The target is an ATP-cone domain-containing protein from Candidatus Saccharibacteria.

Target sequence: MRKKNSENLPVTDKLIKKILKTECKIENIPELDAQTVEFIVKKVVAWAEKKTIVTQSEFDKKLANEVKKFNTDLGFMIEQRNKLV

Starting nanobody, numbered sequentially along the chain: EVQLVESGGGLVQPGGSLRLSCAASDYTSSILSMGWYRQAPGKGREFVAAIFNSGRTAYADSVKGRFTISRDNSKNTVYLQMNSLRAEDTAVYYCAAVVLLGGRKKYWGQGTQVTVSS

Modelled complex:
Amino acid sequence: MRKKNSENLPVTDKLIKKILKTECKIENIPELDAQTVEFIVKKVVAWAEKKTIVTQSEFDKKLANEVKKFNTDLGFMIEQRNKLV
Amino acid sequence: EVQLVESGGGLVQPGGSLRLSCAASDYTSSILSMGWYRQAPGKGREFVAAIFNSGRTAYADSVKGRFTISRDNSKNTVYLQMNSLRAEDTAVYYCAAVVLLGGRKKYWGQGTQVTVSS
């Protein structure tokens, strides 16, 4: 995997939890409960572990889609978090 | 481009009520949220209330139970009903909207003054 050190996003529970907390704070969205956060984390981490390379765009889309199942507003904010104009 | 116009501010006695309005003009994309912030003289701008695309609402702790945010989708207008007003609610109130317009973009109104004084 010649690209893993520069292109492969290390998808971790810590990263996902930080994104969820940060977006809730920035956009004043009530935080998801802890059980929901752990469910999302487990699902996204497991998804990432099946892939050789995870790009930022793929990660944001997967995380957003899982979050939308519980809070569509937060999911849309996450999907667009790196596309501010 | 989205423009936000606030109205409904004014002078009111403690315990009184006001209703702020914010109308979005030239809006053609999805609103992700609309809300209210306030800024007292010499202080930073602070969150007051928001209503999201889903209809979900959020409030700052200092206004919960006293303020209610609502939205009229046919007019692209949000309202802030402010009850049991206190001197510490005195501030310029700003409307804000987060929209999807080639990306996530935040717009601000020019503000409306609310003064709570005997």

All structures and binding outcomes here are computed, with no affinity measurements to back them.

## Mutant 1: F52Y

F52Y ranks far worse than the starting design, our first template. In the binder's CDR2, F52 packs against target I29 and D73. Tyrosine keeps the ring and adds only a hydroxyl, yet the mutant has no reliable docked structure, so contacts cannot explain the loss.

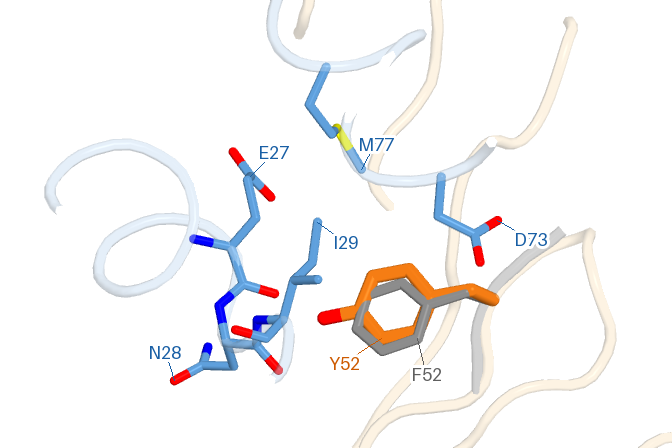
F52Y overlaid on the template's pose near target E27, N28, I29 and D73, with the old side chain gray, the new one orange and target residues blue. The close-ups each come from a single predicted structure, whose polar contacts are dashed; a bond that most other predictions lack is treated as absent in the text.

## Mutant 2: S33T and N53H

With S33T and N53H together, predicted binding is much weaker. Binder S33 in CDR1 only grazes target M77, and N53 in CDR2 only grazes target D73. Both replacements add bulk, but the complex cannot be modelled with confidence, and we cannot tell which mutation matters.

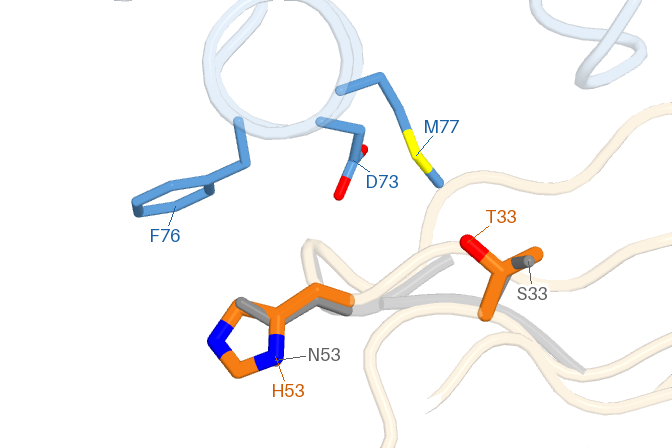
S33T and N53H on the template's pose, near target D73, F76 and M77.

## Mutant 3: F52Y and R104W

The pair F52Y and R104W scores far below the template, with no dependable pose. Binder R104 in CDR3 forms salt bridges with target E23 and E27, hydrogen-bonds to the backbone of M77 and packs against that residue. Tryptophan cannot supply the positive charge. However, F52Y already has this outcome alone, so we learn little about R104W.

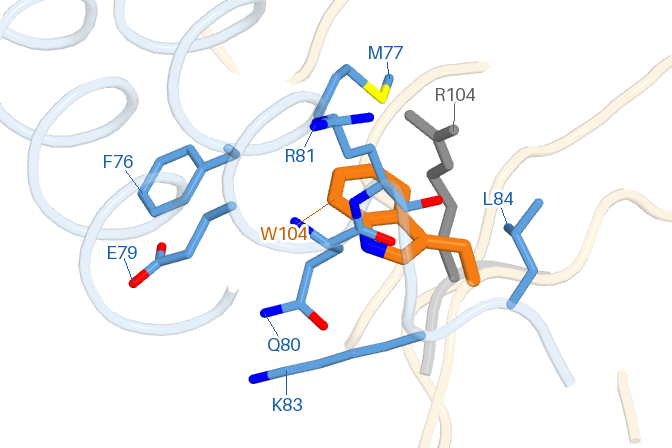
R104W on the template's pose, near target F76, M77, Q80 and R81.

## Mutant 4: R56E and K105R

Combining R56E with K105R is strongly disfavored by the calculation. Binder R56 in CDR2 hydrogen-bonds to target N71 and forms a salt bridge with D73, while K105 in CDR3 rests against target V85. Glutamate would put a negative charge beside D73, whereas K105R conserves charge. Repulsion is plausible, but the docking is uncertain and neither mutation is isolated.

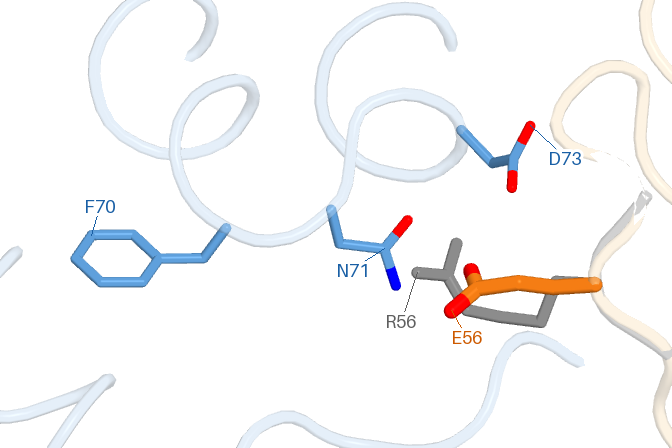
R56E on the template's pose, near target F70, N71 and D73.

## Mutant 5: L32Y

L32Y is expected to reduce affinity sharply. In the binder's CDR1, L32 makes a hydrophobic contact with target M77. Tyrosine replaces its branched side chain with a flat ring and a polar tip. No trustworthy pose emerges to show why this fares badly.

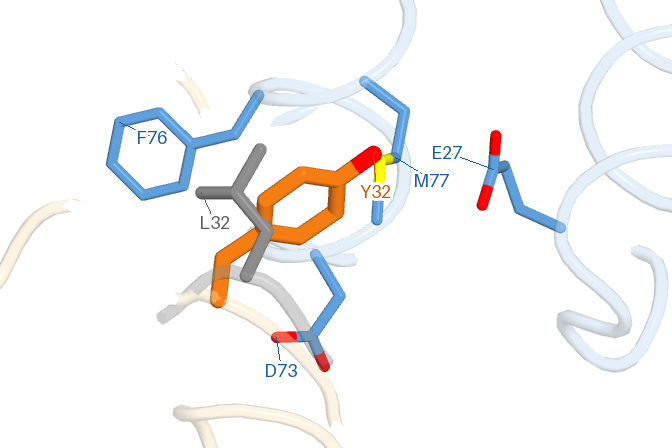
L32Y on the template's pose, near target E27, D73, F76 and M77.

## Mutant 6: R104I

R104I ranks far worse, and its placement on the target is unresolved. Isoleucine is hydrophobic and could in principle pack against target M77, but it offers neither the charge that pairs with E23 and E27 nor a side-chain hydrogen bond donor. This suggests that binder position 104 needs more than a nonpolar surface.

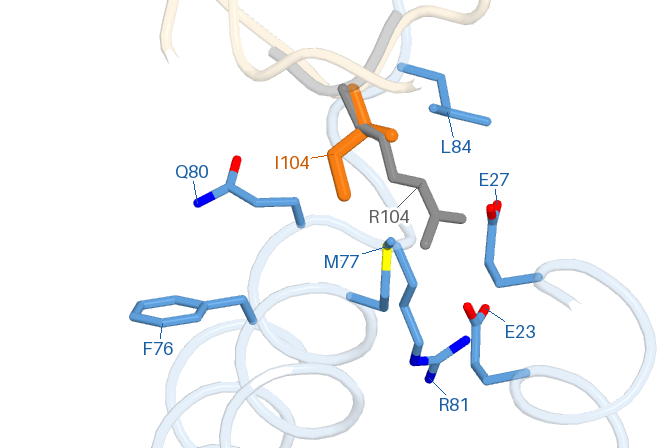
R104I on the template's pose, near target E23, E27, M77 and R81.

## Mutant 7: R104H

Predicted binding is also much weaker for R104H, again without a convincing pose. Histidine can form hydrogen bonds, but it is shorter than arginine and mostly uncharged at neutral pH. Taken with the other replacements at binder position 104, it suggests that a long, positive side chain suits target E23 and E27.

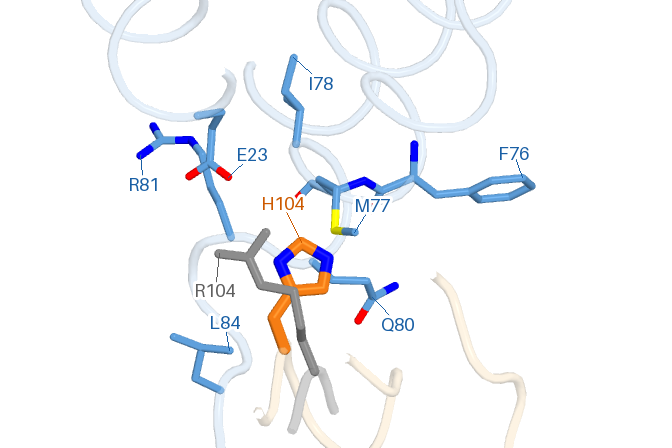
R104H on the template's pose, near target E23, M77, Q80 and R81.

## Mutant 8: L32D and R56K

Together, L32D and R56K score far below the template. Aspartate brings a charge where binder L32 meets the nonpolar side chain of target M77. Lysine keeps the charge of binder R56 but has less reach and a different hydrogen-bonding geometry toward target N71 and D73. The first change looks harsher, though with no reliable structure or separate test, that is only an inference.

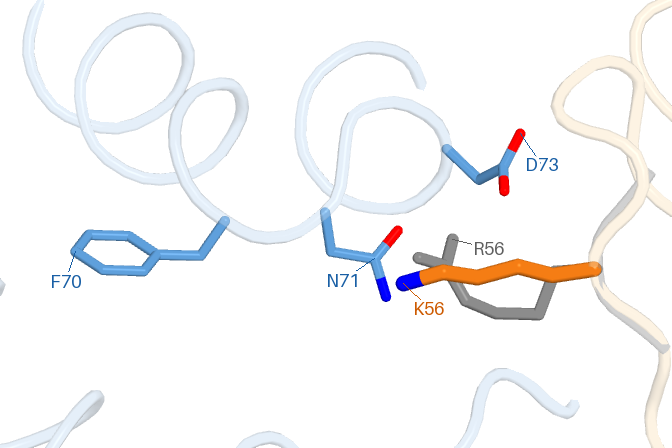
R56K on the template's pose, near target F70, N71 and D73.

## Mutant 9: L32W

L32W ranks better than the template. Where binder L32 packs only on target M77, tryptophan lies against E27, I29, D73 and M77 and hydrogen-bonds to the backbone of D73. Its broad indole ring probably fills space that leucine leaves open, while the ring NH offers a donor. Since tyrosine does poorly here, aromatic character alone seems insufficient. This mutant becomes the template.

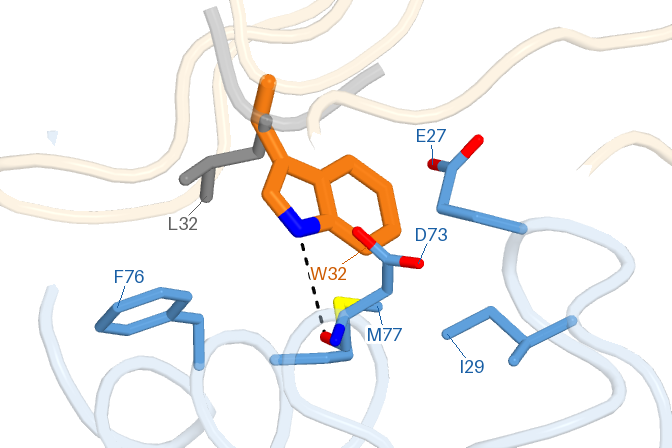
L32W among target E27, I29, D73, F76 and M77.

## Mutant 10: G103E

On the W32 template, G103E is strongly disfavored by the calculation. Binder G103 in CDR3 just brushes target Q80, K83 and V85. A glutamate might seem a good partner for K83, but the mutant does not dock convincingly. Glycine may allow a loop shape or close approach that a long side chain hinders.

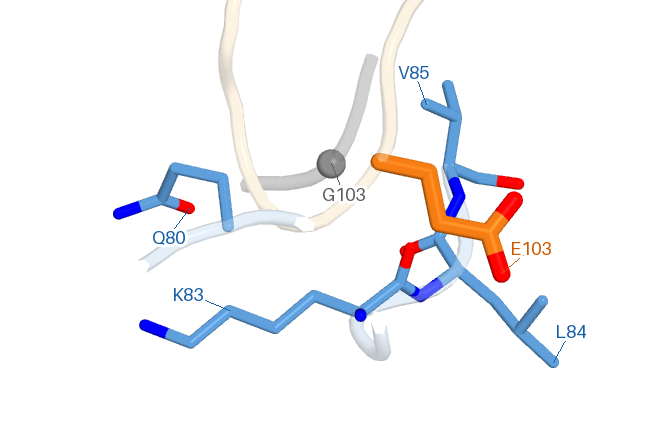
G103E on the template's pose, near target Q80, K83, L84 and V85.

## Mutant 11: A58V and G103R

The combination of A58V and G103R is expected to reduce affinity greatly. At binder position 58 in CDR2, valine packs on target P30 just as alanine does, and the new R103 packs on target V85. Elsewhere, binder R104 gains a salt bridge with target E23 that the current template lacks, while binder R56 loses its packing on P30. These changes do not explain so large a drop, and added contacts clearly need not improve a design.

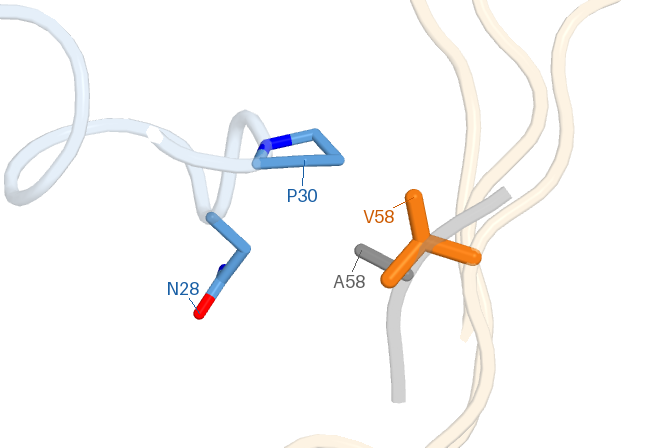
A58V beside target N28 and P30.

## Mutant 12: R56F

R56F scores far below the template and yields no credible pose. In the template, binder R56 packs on target P30 and N71, hydrogen-bonds to N71 and pairs with the charge of D73. Phenylalanine could provide packing but none of the polar interactions, so this position probably needs a suitable polar partner for the target.

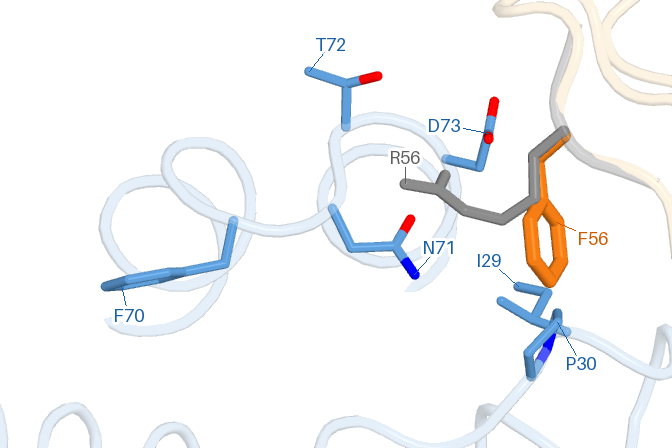
R56F on the template's pose, near target P30, N71 and D73.

## Mutant 13: S54T and G102S

Making S54T and G102S together leaves predicted binding much weaker. Binder S54 in CDR2 hydrogen-bonds to target D73 through both backbone and side chain, while G102 in CDR3 lightly touches target Q80, L84 and V85. Threonine's extra methyl could disturb those bonds, or serine could restrict the CDR3 loop. The pose is too uncertain to distinguish these possibilities.

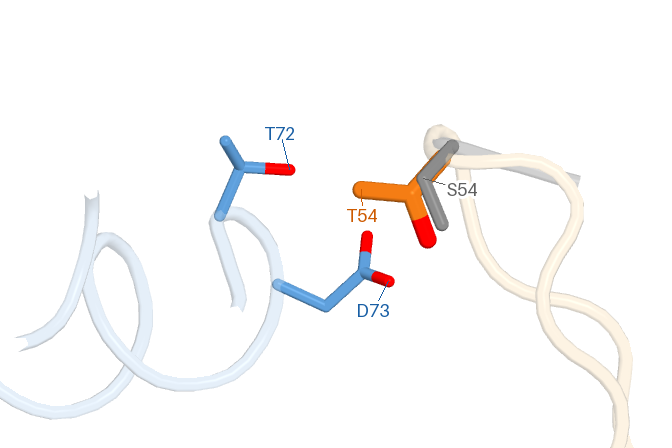
S54T on the template's pose, near target T72 and D73.

## Mutant 14: A58V

On its own, A58V ranks worse than the template. Binder position 58 still packs on target P30, so the larger side chain gains no new partner, and the contacts offer no clear reason for the decline. The drop is smaller than in mutant 11, which suggests that G103R adds a penalty of its own there.

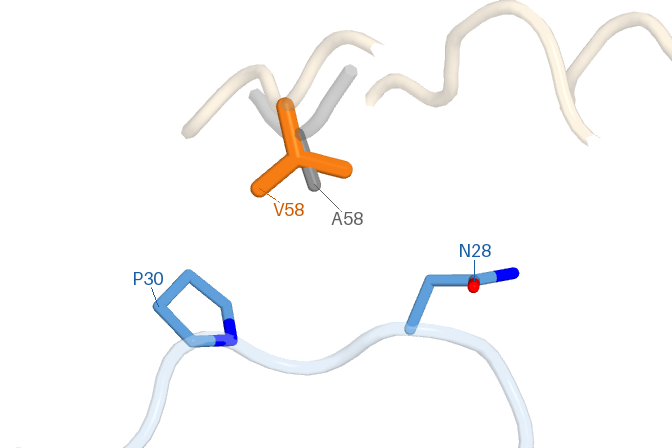
A58V next to target N28 and P30.

## Mutant 15: L100T

L100T is expected to reduce affinity substantially. Binder L100 in CDR3 packs against target F76, M77 and Q80, whereas the shorter, more polar threonine reaches only F76. The pose also shifts. Binder R104 gains the salt bridge to target E23 but loses packing on I26 and E27, and binder K106 loses its salt bridge to E27. Leucine probably helps seat the whole loop against this helical surface.

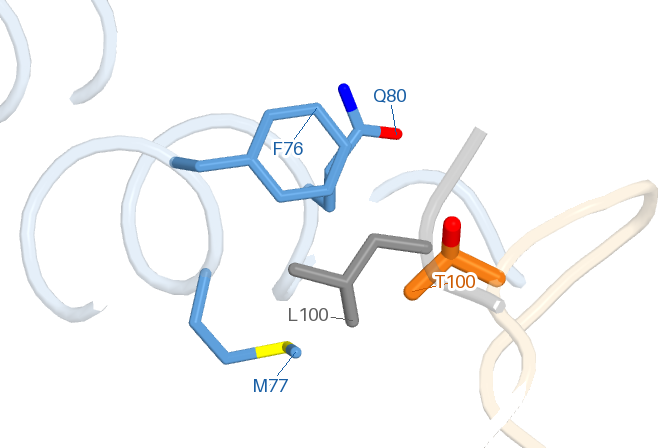
L100T beside target F76, M77 and Q80.

## Mutant 16: F52Y and R56N

The pairing of F52Y with R56N is favored by the calculation. Binder Y52 keeps the packing on target I29 and D73 and adds hydrogen bonds to the backbone of E27 and N28. Binder N56 hydrogen-bonds to D73, giving up arginine's salt bridge and its contacts with target P30 and N71.

Elsewhere, binder W32 gains packing on target F76, binder G103 forms a backbone-to-backbone hydrogen bond with target K83, and binder R104 gains the salt bridge to target E23. Lost are the packing of binder A58 on P30 and of R104 on E27, along with the salt bridge from binder K106 to E27.

Recall that F52Y alone is strongly disfavored in the starting design. W32, N56 or both may let the hydroxyl find its partners, but neither new mutation is tested alone on this template, so the gain belongs to the pair. Both are carried forward with W32 as the new template.

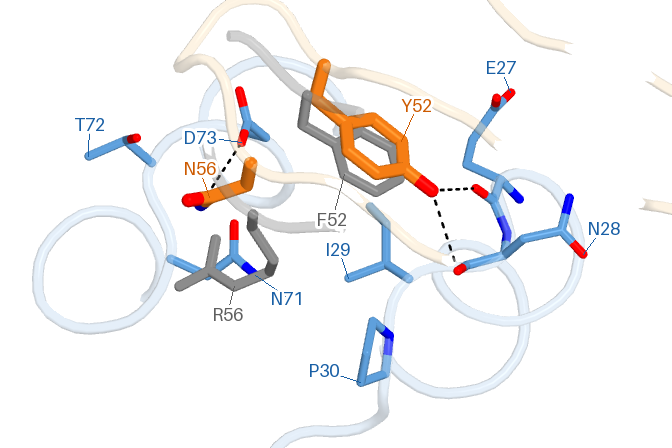
F52Y and R56N near target E27, N28, I29, P30, N71 and D73.

## Mutant 17: Y52S

Y52S ranks far worse than the new template, with no well-defined pose. Serine keeps a hydroxyl at binder position 52 but lacks the ring that packs on target I29 and D73 and carries the hydroxyl out to the backbone of E27 and N28. Packing and reach probably both matter.

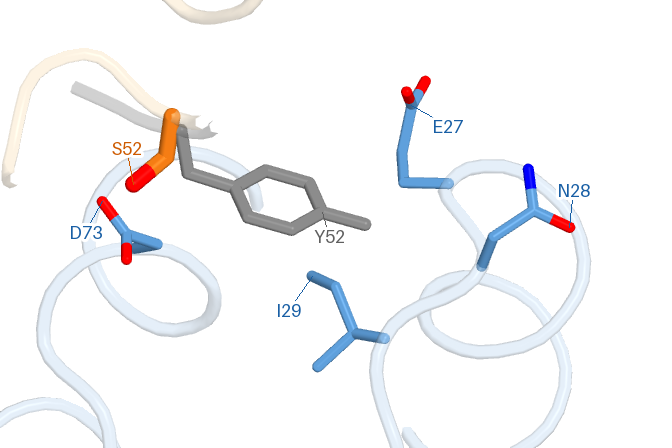
Y52S on the template's pose, near target E27, N28, I29 and D73.

## Mutant 18: W32Y and L101R

With W32Y and L101R, predicted binding is much weaker. Binder Y32 retains packing on target E27, D73 and M77 and the hydrogen bond to the D73 backbone, but loses I29 and F76. Binder position 101 in CDR3 has no persistent target contact as either leucine or arginine, and binder G103 loses its hydrogen bond to target K83. The smaller ring is a plausible cause, consistent with mutant 5, although L101R could act indirectly through the loop.

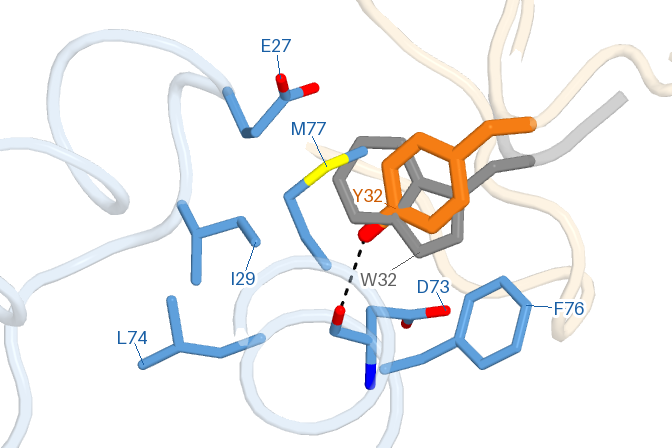
W32Y among target E27, I29, D73, F76 and M77.

## What the target asks of a binder

The best design is mutant 16, carrying L32W, F52Y and R56N. It ranks far better than the start, and its interface is predicted with moderate confidence.

Final sequence: EVQLVESGGGLVQPGGSLRLSCAASDYTSSIWSMGWYRQAPGKGREFVAAIYNSGNTAYADSVKGRFTISRDNSKNTVYLQMNSLRAEDTAVYYCAAVVLLGGRKKYWGQGTQVTVSS

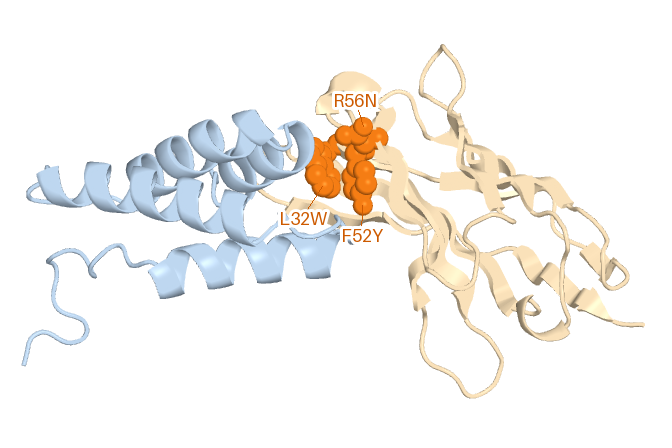
The whole final complex, with the target pale blue, the binder pale orange and side chains that differ from the start as orange spheres.

The predictions favor broad hydrophobic coverage of target I29, F76 and M77. Tryptophan at binder position 32 spans these residues and hydrogen-bonds to the D73 backbone, while leucine at 100 covers F76, M77 and Q80. Position 52 appears to need an aromatic ring against I29 and D73, with tyrosine favored in the company of W32 and N56.

Around this core, the modelled interface relies on well-placed polar groups. Target D73 takes hydrogen bonds from binder S54 and N56, so a salt bridge there is not required. Target E23 and E27 favor the long, positive binder R104, which also packs on I26 and M77. Binder G103 lets the backbone approach target K83. Framework residues Y37 and F47 hydrogen-bond to and pack on target N28, respectively, though neither is tested by mutation.

The calculations argue against shrinking the side chains at binder positions 32, 52 and 100, removing the charge at 104, placing phenylalanine at 56, enlarging A58 to valine, or giving position 103 a long, charged side chain. These preferences can depend on neighboring residues, as the different outcomes with F52Y show.